# Designing a minibinder for a bacterial virulence RhuM family protein

Target, a virulence RhuM family protein: MVQNKLHHAVTGMTAPELIAARADATQPNMGLTTWKGGAVQRADVTVAKNYLHEDEISELNRIVVMFLDYAEDQSRRKQAIHLADWARKLDEFLRFNERAVLPDAGRVSRDDADDKAHAEFERFAQHRRELAEAQGEADNLKALEDLAKERPKRKRRKPKDES

Starting binder: MEDDLSEDIIEETEEIQRRVRRFAREAVREAAESDDLSEESRQLAIQYAGLFAMITELVSGVRKRR

A model of the two together, with the target as the first chain:
């Protein structure tokens, strides 16, 4: 599969291995570097590309550009000769740019990786909820204190970021 | 540490996605326009488009949607 080949070329890990290695409830955003929307969601944490570091994305982009240049050149010249097996051609191209034989030993199953990522997410989400609740209480207290200093007759007002 | 990816890498990745999509689109167009060419040429264009669709999926979603 092209996706696993490209992940492995830049990280030395398959997609499940990457998820299992980098999903971590104690890290900012659970170890993700990209996701859809504002806050990390459960669906984001089982997507391996979301754990790629910037330098790995840069390397991936470089590989893709080189392969696109190769493919476009081949398309201009002799399309029929090279095209029945682009997956094998990608492998040969990656091996030329990849230095070591990459082991399959210790392969992490997709199910195990997803289970770990979901378990980490539950811890992460609980901590995130606890912080939001604590911040909301602090904001409420601050608002009440400010109101008391400004007016002889108190008026109660709820902060907008109460959850 | 917040959001972590630089705008430069996000923009670079999106440019690559556009290039991949353009190449895939051109490959499909060539297959559709080659009425007199062999079935092999048509299958070739479909295989190119399929390969680049897979590559596009790999690099997509690198940044948050706005």
């Amino acid at each position: 599969m092209v996706q696993n080949k490209l992940h492995h070329a830049v990280t030395g890990m398959t997609a499940p291995e990457l998820i299992a290695a980098r999903a971590d409830a104690t890290q900012p955003n659970m170890g993700l570097t990209t996701w859809k929307g504002g806050a990390v969601q459960r669906a984001d944490v089982t997507v391996a590309k979301n754990y790629l570091h910037e330098d790995e994305i840069s390397e991936l982009n470089r590989i893709v550009v080189m392969f696109l240049d190769y493919a476009e050149d081949q398309s201009r010249r002799k399309q029929a000769i090279h095209l029945a097996d682009w997956a094998r051609k990608l492998d040969e191209f990656l091996r030329f740019n990849e230095r070591a034989v990459l082991p399959d030993a210790g392969r992490v199953s997709r199910d195990d990786a997803d289970d770990k990522a979901h378990a980490e997410f539950e811890r992460f989400a609980q901590h995130r909820r606890e912080l939001a609740e604590a911040q909301g209480e602090a904001d409420n207290l601050k608002a009440l204190e400010d109101l008391a200093k400004e007016r002889p007759k108190r008026k109660r007002r709820k902060p907008k970021d109460e959850s | 540490m917040e959001d972590d990816l630089s705008e430069d890498i996000i923009e670079e990745t999106e440019e690559i996605q556009r290039r991949v999509r353009r190449f895939a689109r051109e490959a499909v167009r060539e297959a559709a326009e080659s009425d007199d060419l062999s079935e092999e040429s048509r299958q070739l264009a479909i295989q190119y488009a399929g390969l680049f669709a897979m590559i596009t999926e790999l690099v997509s979603g690198v940044r948050k949607r706005r």

Every structure and every effect on binding described here comes from computation, not experiment.

## I9A+E57L

Q: Before I order I9A+E57L, tell me: is it predicted to hurt binding relative to the parent, meaning the best design so far?

A: Yes, predicted binding suffers. In the parent, binder I9 rests against target E54, I57 and S58, and binder E57 forms a salt bridge with target K49. Alanine removes bulk and leucine removes charge, so either could be responsible. The variant cannot be placed reliably on the target and is dropped.

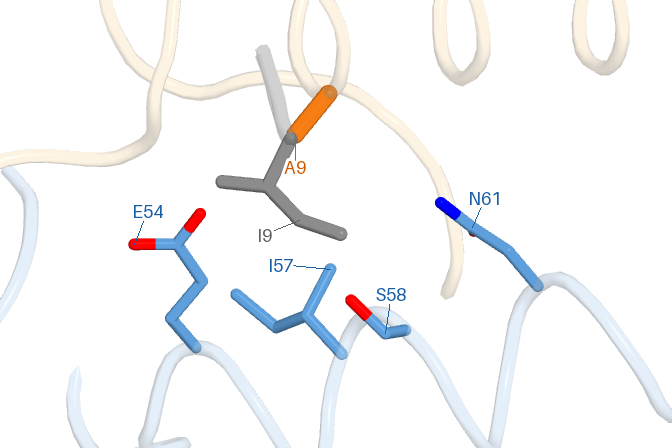
I9A near target E54, I57, S58 and N61, with the old side chain gray, the new one orange and target residues blue. In every panel, a dashed line is a polar contact in that particular model; only those that persist from model to model count as bonds in the text.

## I16F+Y48R

Q: Any predicted binding benefit from I16F+Y48R?

A: None, the pair is a computed liability. Binder I16, on the first helix, fits against target N61, V64 and V65, while binder Y48, on the second, lies against target W86. Phenylalanine may crowd the first site, and arginine gives up an aromatic contact at the second. With no dependable model of the complex, the cause stays open.

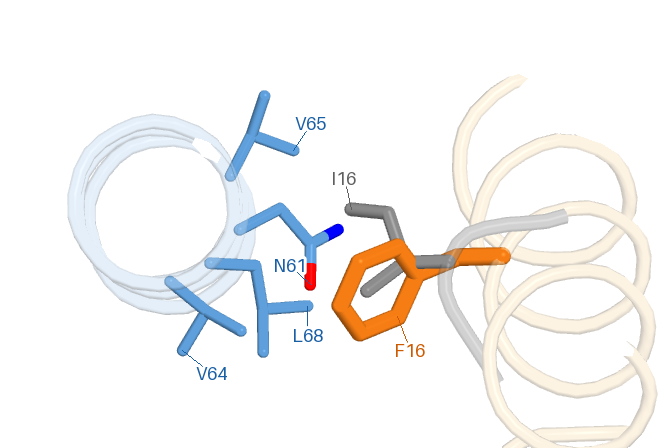
I16F beside target N61, V64, V65 and L68.

## E30L+R65K

Q: Is the target expected to be bound less tightly after E30L+R65K?

A: No, about equally tightly in the model. Binder E30 has no lasting contact, and L30 only grazes target S75. Binder R65 brushes target G37, while K65 finds no regular partner. Binder R63 gains a contact with target K36, but both replaced positions seem too peripheral to matter much. The parent stays.

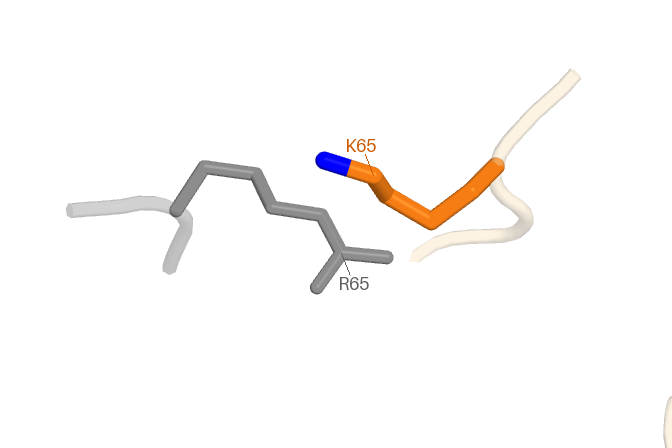
R65K, with the old binder overlaid on the new pose and no target residue near enough to draw.

## Y48R+F52Y+M54Q

Q: Could Y48R+F52Y+M54Q weaken the modelled interaction?

A: Unlikely; it is predicted to strengthen it. On the binder's second helix, position 48 moves from target W86 to S75. Y52 keeps the contact F52 had with target L68, gives up A71, and adds a hydrogen bond to E72, a natural role for its hydroxyl. M54 only skimmed target V2, whereas Q54 bonds through its backbone to target Q3.

The new polar contacts may outweigh the packing that binder I16 and R19 lose with target V64 and L68, though no replacement can be credited alone. Y48R is evidently tolerable in this company, which casts suspicion on I16F in the earlier pair. This variant becomes the parent.

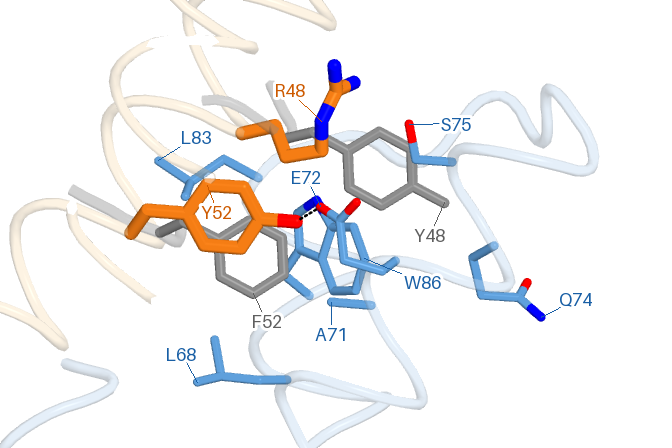
F52Y and Y48R among target L68, A71, E72, Q74, S75, L83 and W86.

## G61F+V62M

Q: Could you check whether G61F+V62M gives the target a stronger predicted partner than the parent?

A: No, an equivalent one by computation. In the binder's C-terminal loop, G61 makes a backbone hydrogen bond to target T34. F61 trades this for packing against target T34, K49, L52, I57 and L60. Binder V62 lightly touches T34, while M62 reaches target K36. The added packing may merely offset the lost bond and glycine's flexibility. Neither replacement is kept.

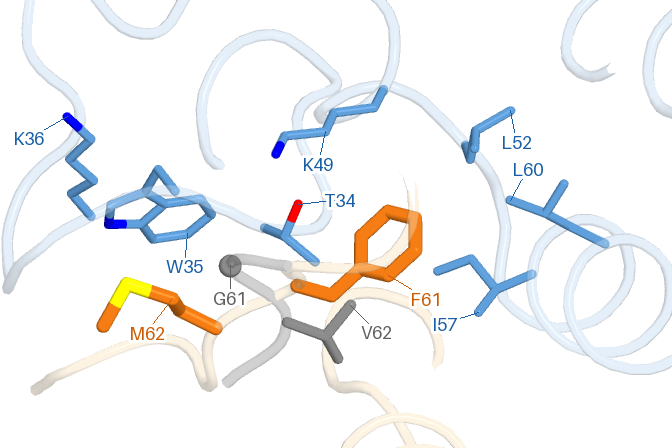
G61F and V62M with target T34, W35, K36, K49, L52, I57 and L60.

## E12Q+L51Q+I55V

Q: Compared with the parent, does the E12Q+L51Q+I55V version have improved predicted binding?

A: No, predicted binding declines sharply, and no trustworthy bound arrangement emerges. In the parent, binder E12 hydrogen-bonds to target N61, L51 nestles against target V2, F67 and W86, and I55 meets target V64. A polar glutamine in the greasy site at 51 is a plausible culprit, but the shorter V55 and uncharged Q12 could contribute. All are discarded.

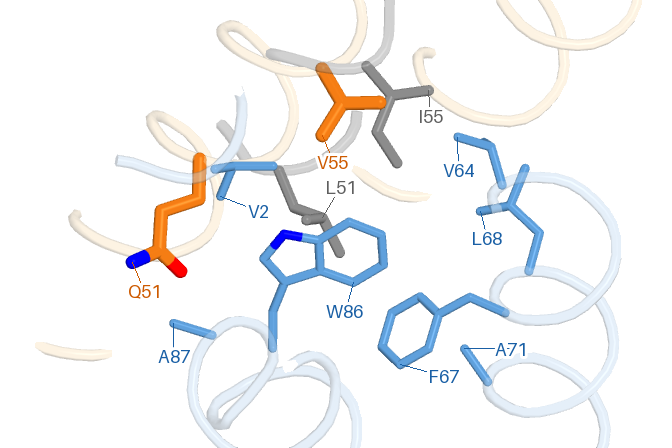
L51Q and I55V facing target V2, V64, F67, L68, A71, W86 and A87.

## R48S+E57R

Q: Before I order R48S+E57R, is it expected to hurt binding?

A: Yes, modelled binding suffers. Binder R48 leans on target S75, but the short S48 only brushes target W86. R57 preserves the backbone hydrogen bond from E57 to target K49, although it puts a positive charge near that lysine. Despite some new packing elsewhere, the bonds from binder E12 to target N61 and binder Q54 to target Q3 disappear. Lost reach or charge repulsion could explain the result, and the parent stands.

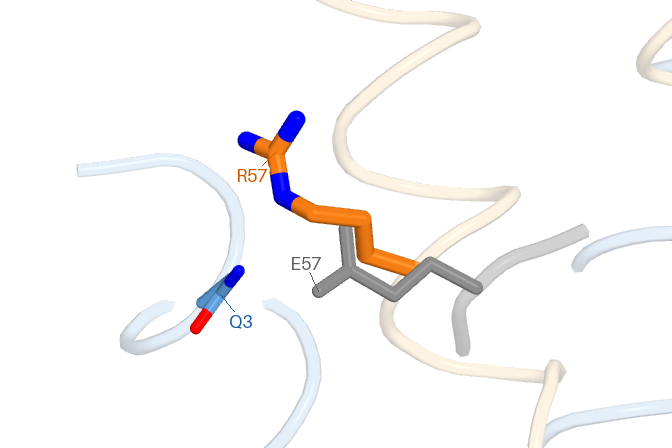
E57R shown with target Q3.

## E57Y

Q: Any computed binding benefit from E57Y?

A: No benefit and no harm are predicted. Binder position 57 exchanges its backbone bond to target K49 for packing against target Q3, and binder Q54 loses its bond to Q3. The glutamate therefore seems dispensable, hinting that I9A and R48S mattered in the earlier pairs, though leucine and arginine may behave differently from tyrosine. E57 stays.

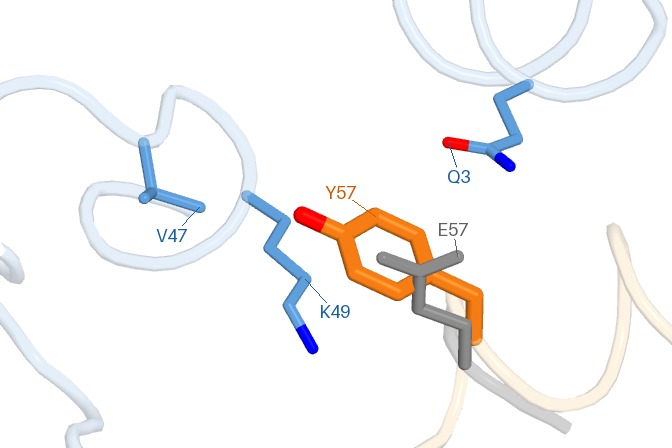
E57Y near target Q3, V47 and K49.

## S6K+L58D

Q: Will the target be bound less tightly in the model after S6K+L58D?

A: Yes, far less tightly by prediction, with no credible bound pose. Binder S6, in the N-terminal loop, hydrogen-bonds to target E54, and binder L58 sits against target L6 and L60. Burying aspartate between leucines is probably costly, and lysine may be too long to reproduce serine's close bond. Their effects cannot be separated, and neither is kept.

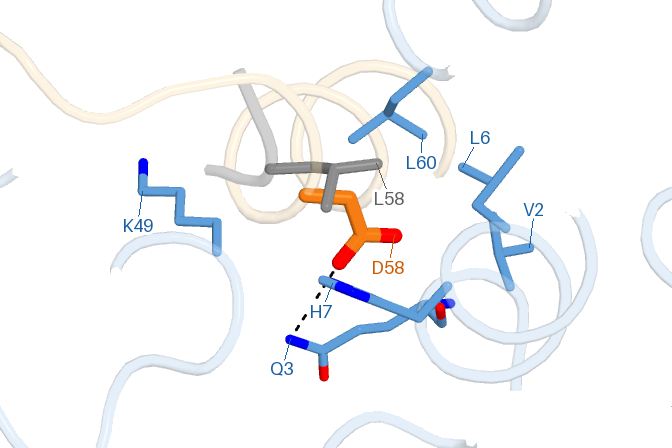
L58D surrounded by target V2, Q3, L6, H7, K49 and L60.

## D4L

Q: Could D4L weaken the predicted interaction?

A: Unlikely; the model says it should strengthen it. Binder D4, in the N-terminal loop, hovers at the edge of target E54, another acid. L4 instead settles against target T33, so the gain plausibly comes from swapping mild repulsion for nonpolar contact. Farther away, binder R48 adds a hydrogen bond to target S75, and binder R65 meets target G38. D4L joins the parent.

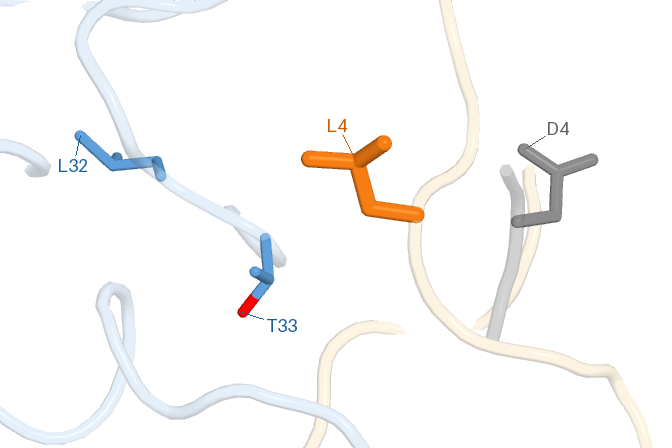
D4L next to target L32 and T33.

## L44V+L51Y

Q: Could you check whether L44V+L51Y makes a stronger predicted partner for the target?

A: No, a weaker one in the model. Binder position 44 shifts from target A80 to H82 and L83. Y51 still touches target V2 and W86 but loses the contact L51 had with F67. The first helix gains contacts, yet the bonds from binder R48 to target S75 and binder Y52 to target E72 vanish. The larger tyrosine may unseat the second helix, though V44 could share the blame. The parent remains.

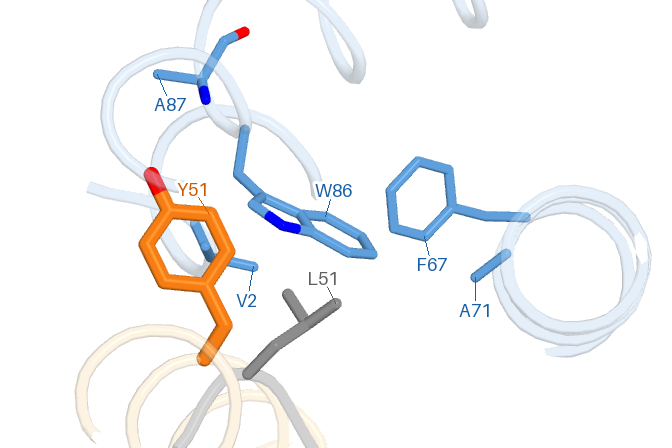
L51Y against target V2, F67, A71, W86 and A87.

## F23T

Q: Compared with the parent, is predicted binding improved in the F23T version?

A: No, computed binding declines. Binder F23, on the first helix, covers target L68 and E72. T23 hydrogen-bonds to E72 but gives up that packing, and binder Y52 and E12 lose their bonds to target E72 and N61. Binder R19 picks up L68 and a salt bridge to E72, apparently without making up the difference. A small polar residue seems a poor cover for L68, and F23 is retained.

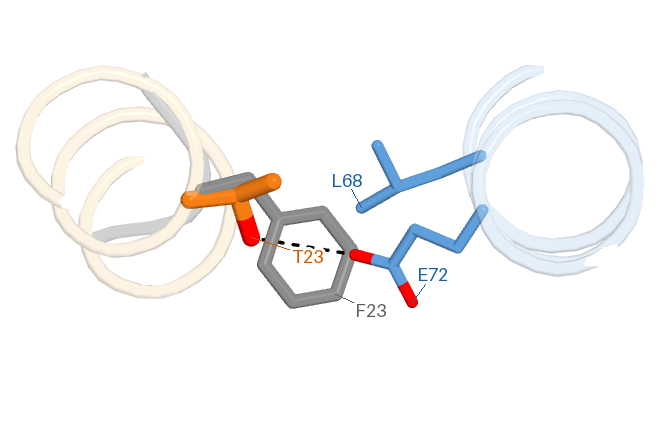
F23T beside target L68 and E72.

## M1S+I16V

Q: Before I order M1S+I16V, does it hurt predicted binding?

A: No, it is actually predicted to help. Neither M1 nor S1 of the binder has a persistent target contact. Binder I16 touches target N61 and V65, and the smaller V16 adds V64, perhaps by letting the helices sit closer. That would fit the poor showing of the variant carrying F16, although M1S cannot be ruled out. Binder S60 also gains a backbone bond to target K49, while binder R65 leaves target G38. Both replacements are carried forward.

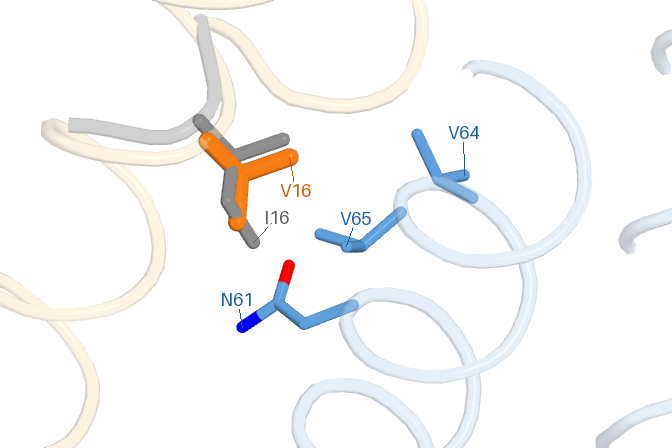
I16V facing target N61, V64 and V65.

## F23L

Q: Any predicted binding benefit from F23L?

A: No benefit, no harm in the model. Binder L23 keeps the contact with target L68 and lets go of E72, which forms a salt bridge with binder R19. Some packing is lost elsewhere, including binder V16 against target V65. Taken with F23T, this suggests that position 23 needs hydrophobic bulk more than an aromatic ring. The parent keeps F23.

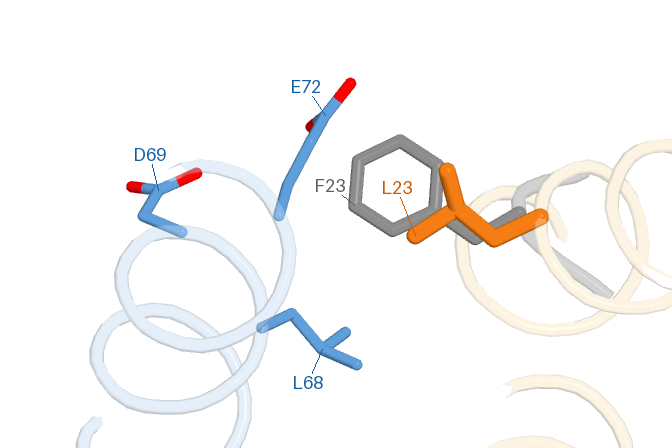
F23L with target L68, D69 and E72.

## L5M

Q: Is the target predicted to be bound less tightly after L5M?

A: Yes, less tightly in the model. Binder M5 touches the same target residues as L5, namely T33, T34, E54 and I57. Binder V62 loses its backbone bond to target T34, but binder I55 and S60 gain contacts with target F67 and K49. The contacts do not clearly explain the decline; branched leucine may simply fit better than flexible methionine. L5 stays.

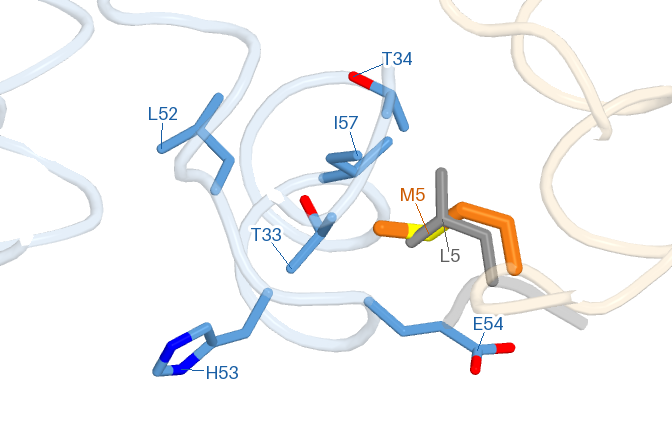
L5M among target T33, T34, L52, H53, E54 and I57.

## Q54T+V59N

Q: Could Q54T+V59N weaken the computed interaction?

A: Yes, it likely weakens it, by prediction. Binder T54 keeps the backbone bond to target Q3 and adds contact with V2. Binder V59 lies just within reach of target N61 and V64, whereas N59 turns to target K49. Binder L44 loses target I81. The contacts offer little explanation, but both new residues are relatively poor helix formers and may unsettle the second helix. The variant is set aside.

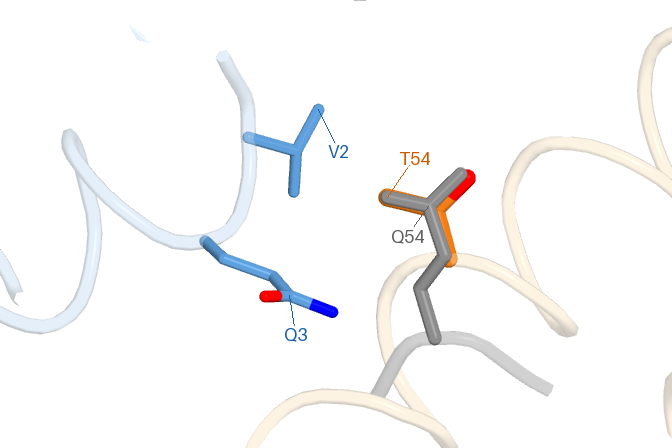
Q54T near target V2 and Q3.

## Q47D+T56A

Q: Could you check whether Q47D+T56A gives the target a stronger predicted partner than the parent?

A: Yes, a stronger partner by computation. Like Q47, binder D47 lies against target H82 and L83 and hydrogen-bonds to the L83 backbone, where its charge may make it a better acceptor. Binder position 56 has no regular target contact before or after, but alanine favors helices more than threonine does. Either might help seat the second helix: binder I55, V59 and S60 gain contacts with target F67, L60 and K49, respectively. Both replacements are kept.

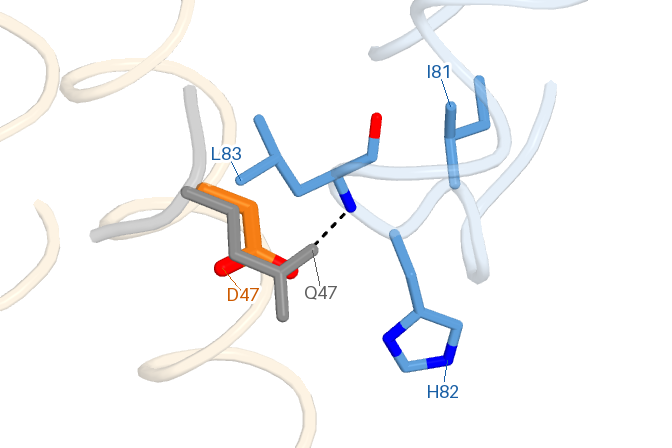
Q47D alongside target I81, H82 and L83.

## The final design

The best design overall carries M1S+D4L+I16V+Q47D+Y48R+F52Y+M54Q+T56A. It is predicted to bind far better than the starting binder, with a confidently modelled interface.

Final binder: SEDLLSEDIIEETEEVQRRVRRFAREAVREAAESDDLSEESRQLAIDRAGLYAQIAELVSGVRKRR

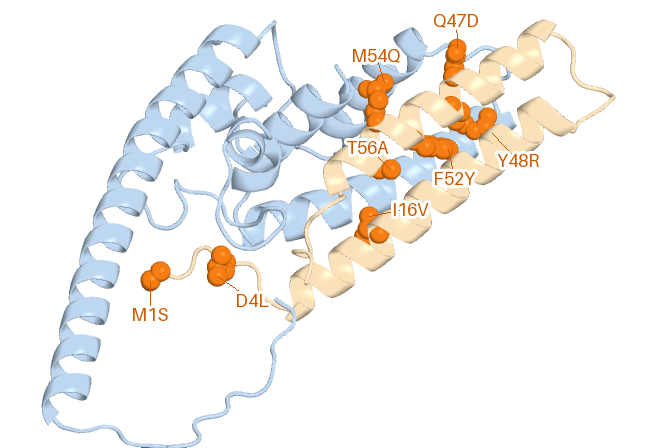
The whole final complex, with the target pale blue, the binder pale orange and side chains that differ from the start as orange spheres.

## What this target wants from a binder

The predictions favor two helices presenting well-fitted hydrophobic side chains. On the first, binder I9 meets target I57, a compact V16 meets target V64 and V65, and V20 and a bulky F23 or L23 cover target L68. On the second, binder L51 and I55 engage the target patch of V2, V64, F67 and W86, while L58 meets target L6 and L60. In the N-terminal loop, leucines at binder positions 4 and 5 are favored against target T33.

Polar contacts border this core. Binder S6 bonds to target E54, E12 and T13 to target N61, R19 to target D69, and D47 to the backbone of target L83. Binder R48 and Y52 converge on target E72, with R48 also reaching S75.

The predictions disfavor a small polar residue at binder position 23, methionine at 5 and aspartate at 4. Less certainly, because these came with other replacements, they argue against shrinking 9 or 48, enlarging 16 or 51, and placing polar or charged groups at 51 or 58. Binder positions 30, 57, 61, 62 and 65 accept some replacements with little predicted effect, and extra contacts alone do not ensure a better design.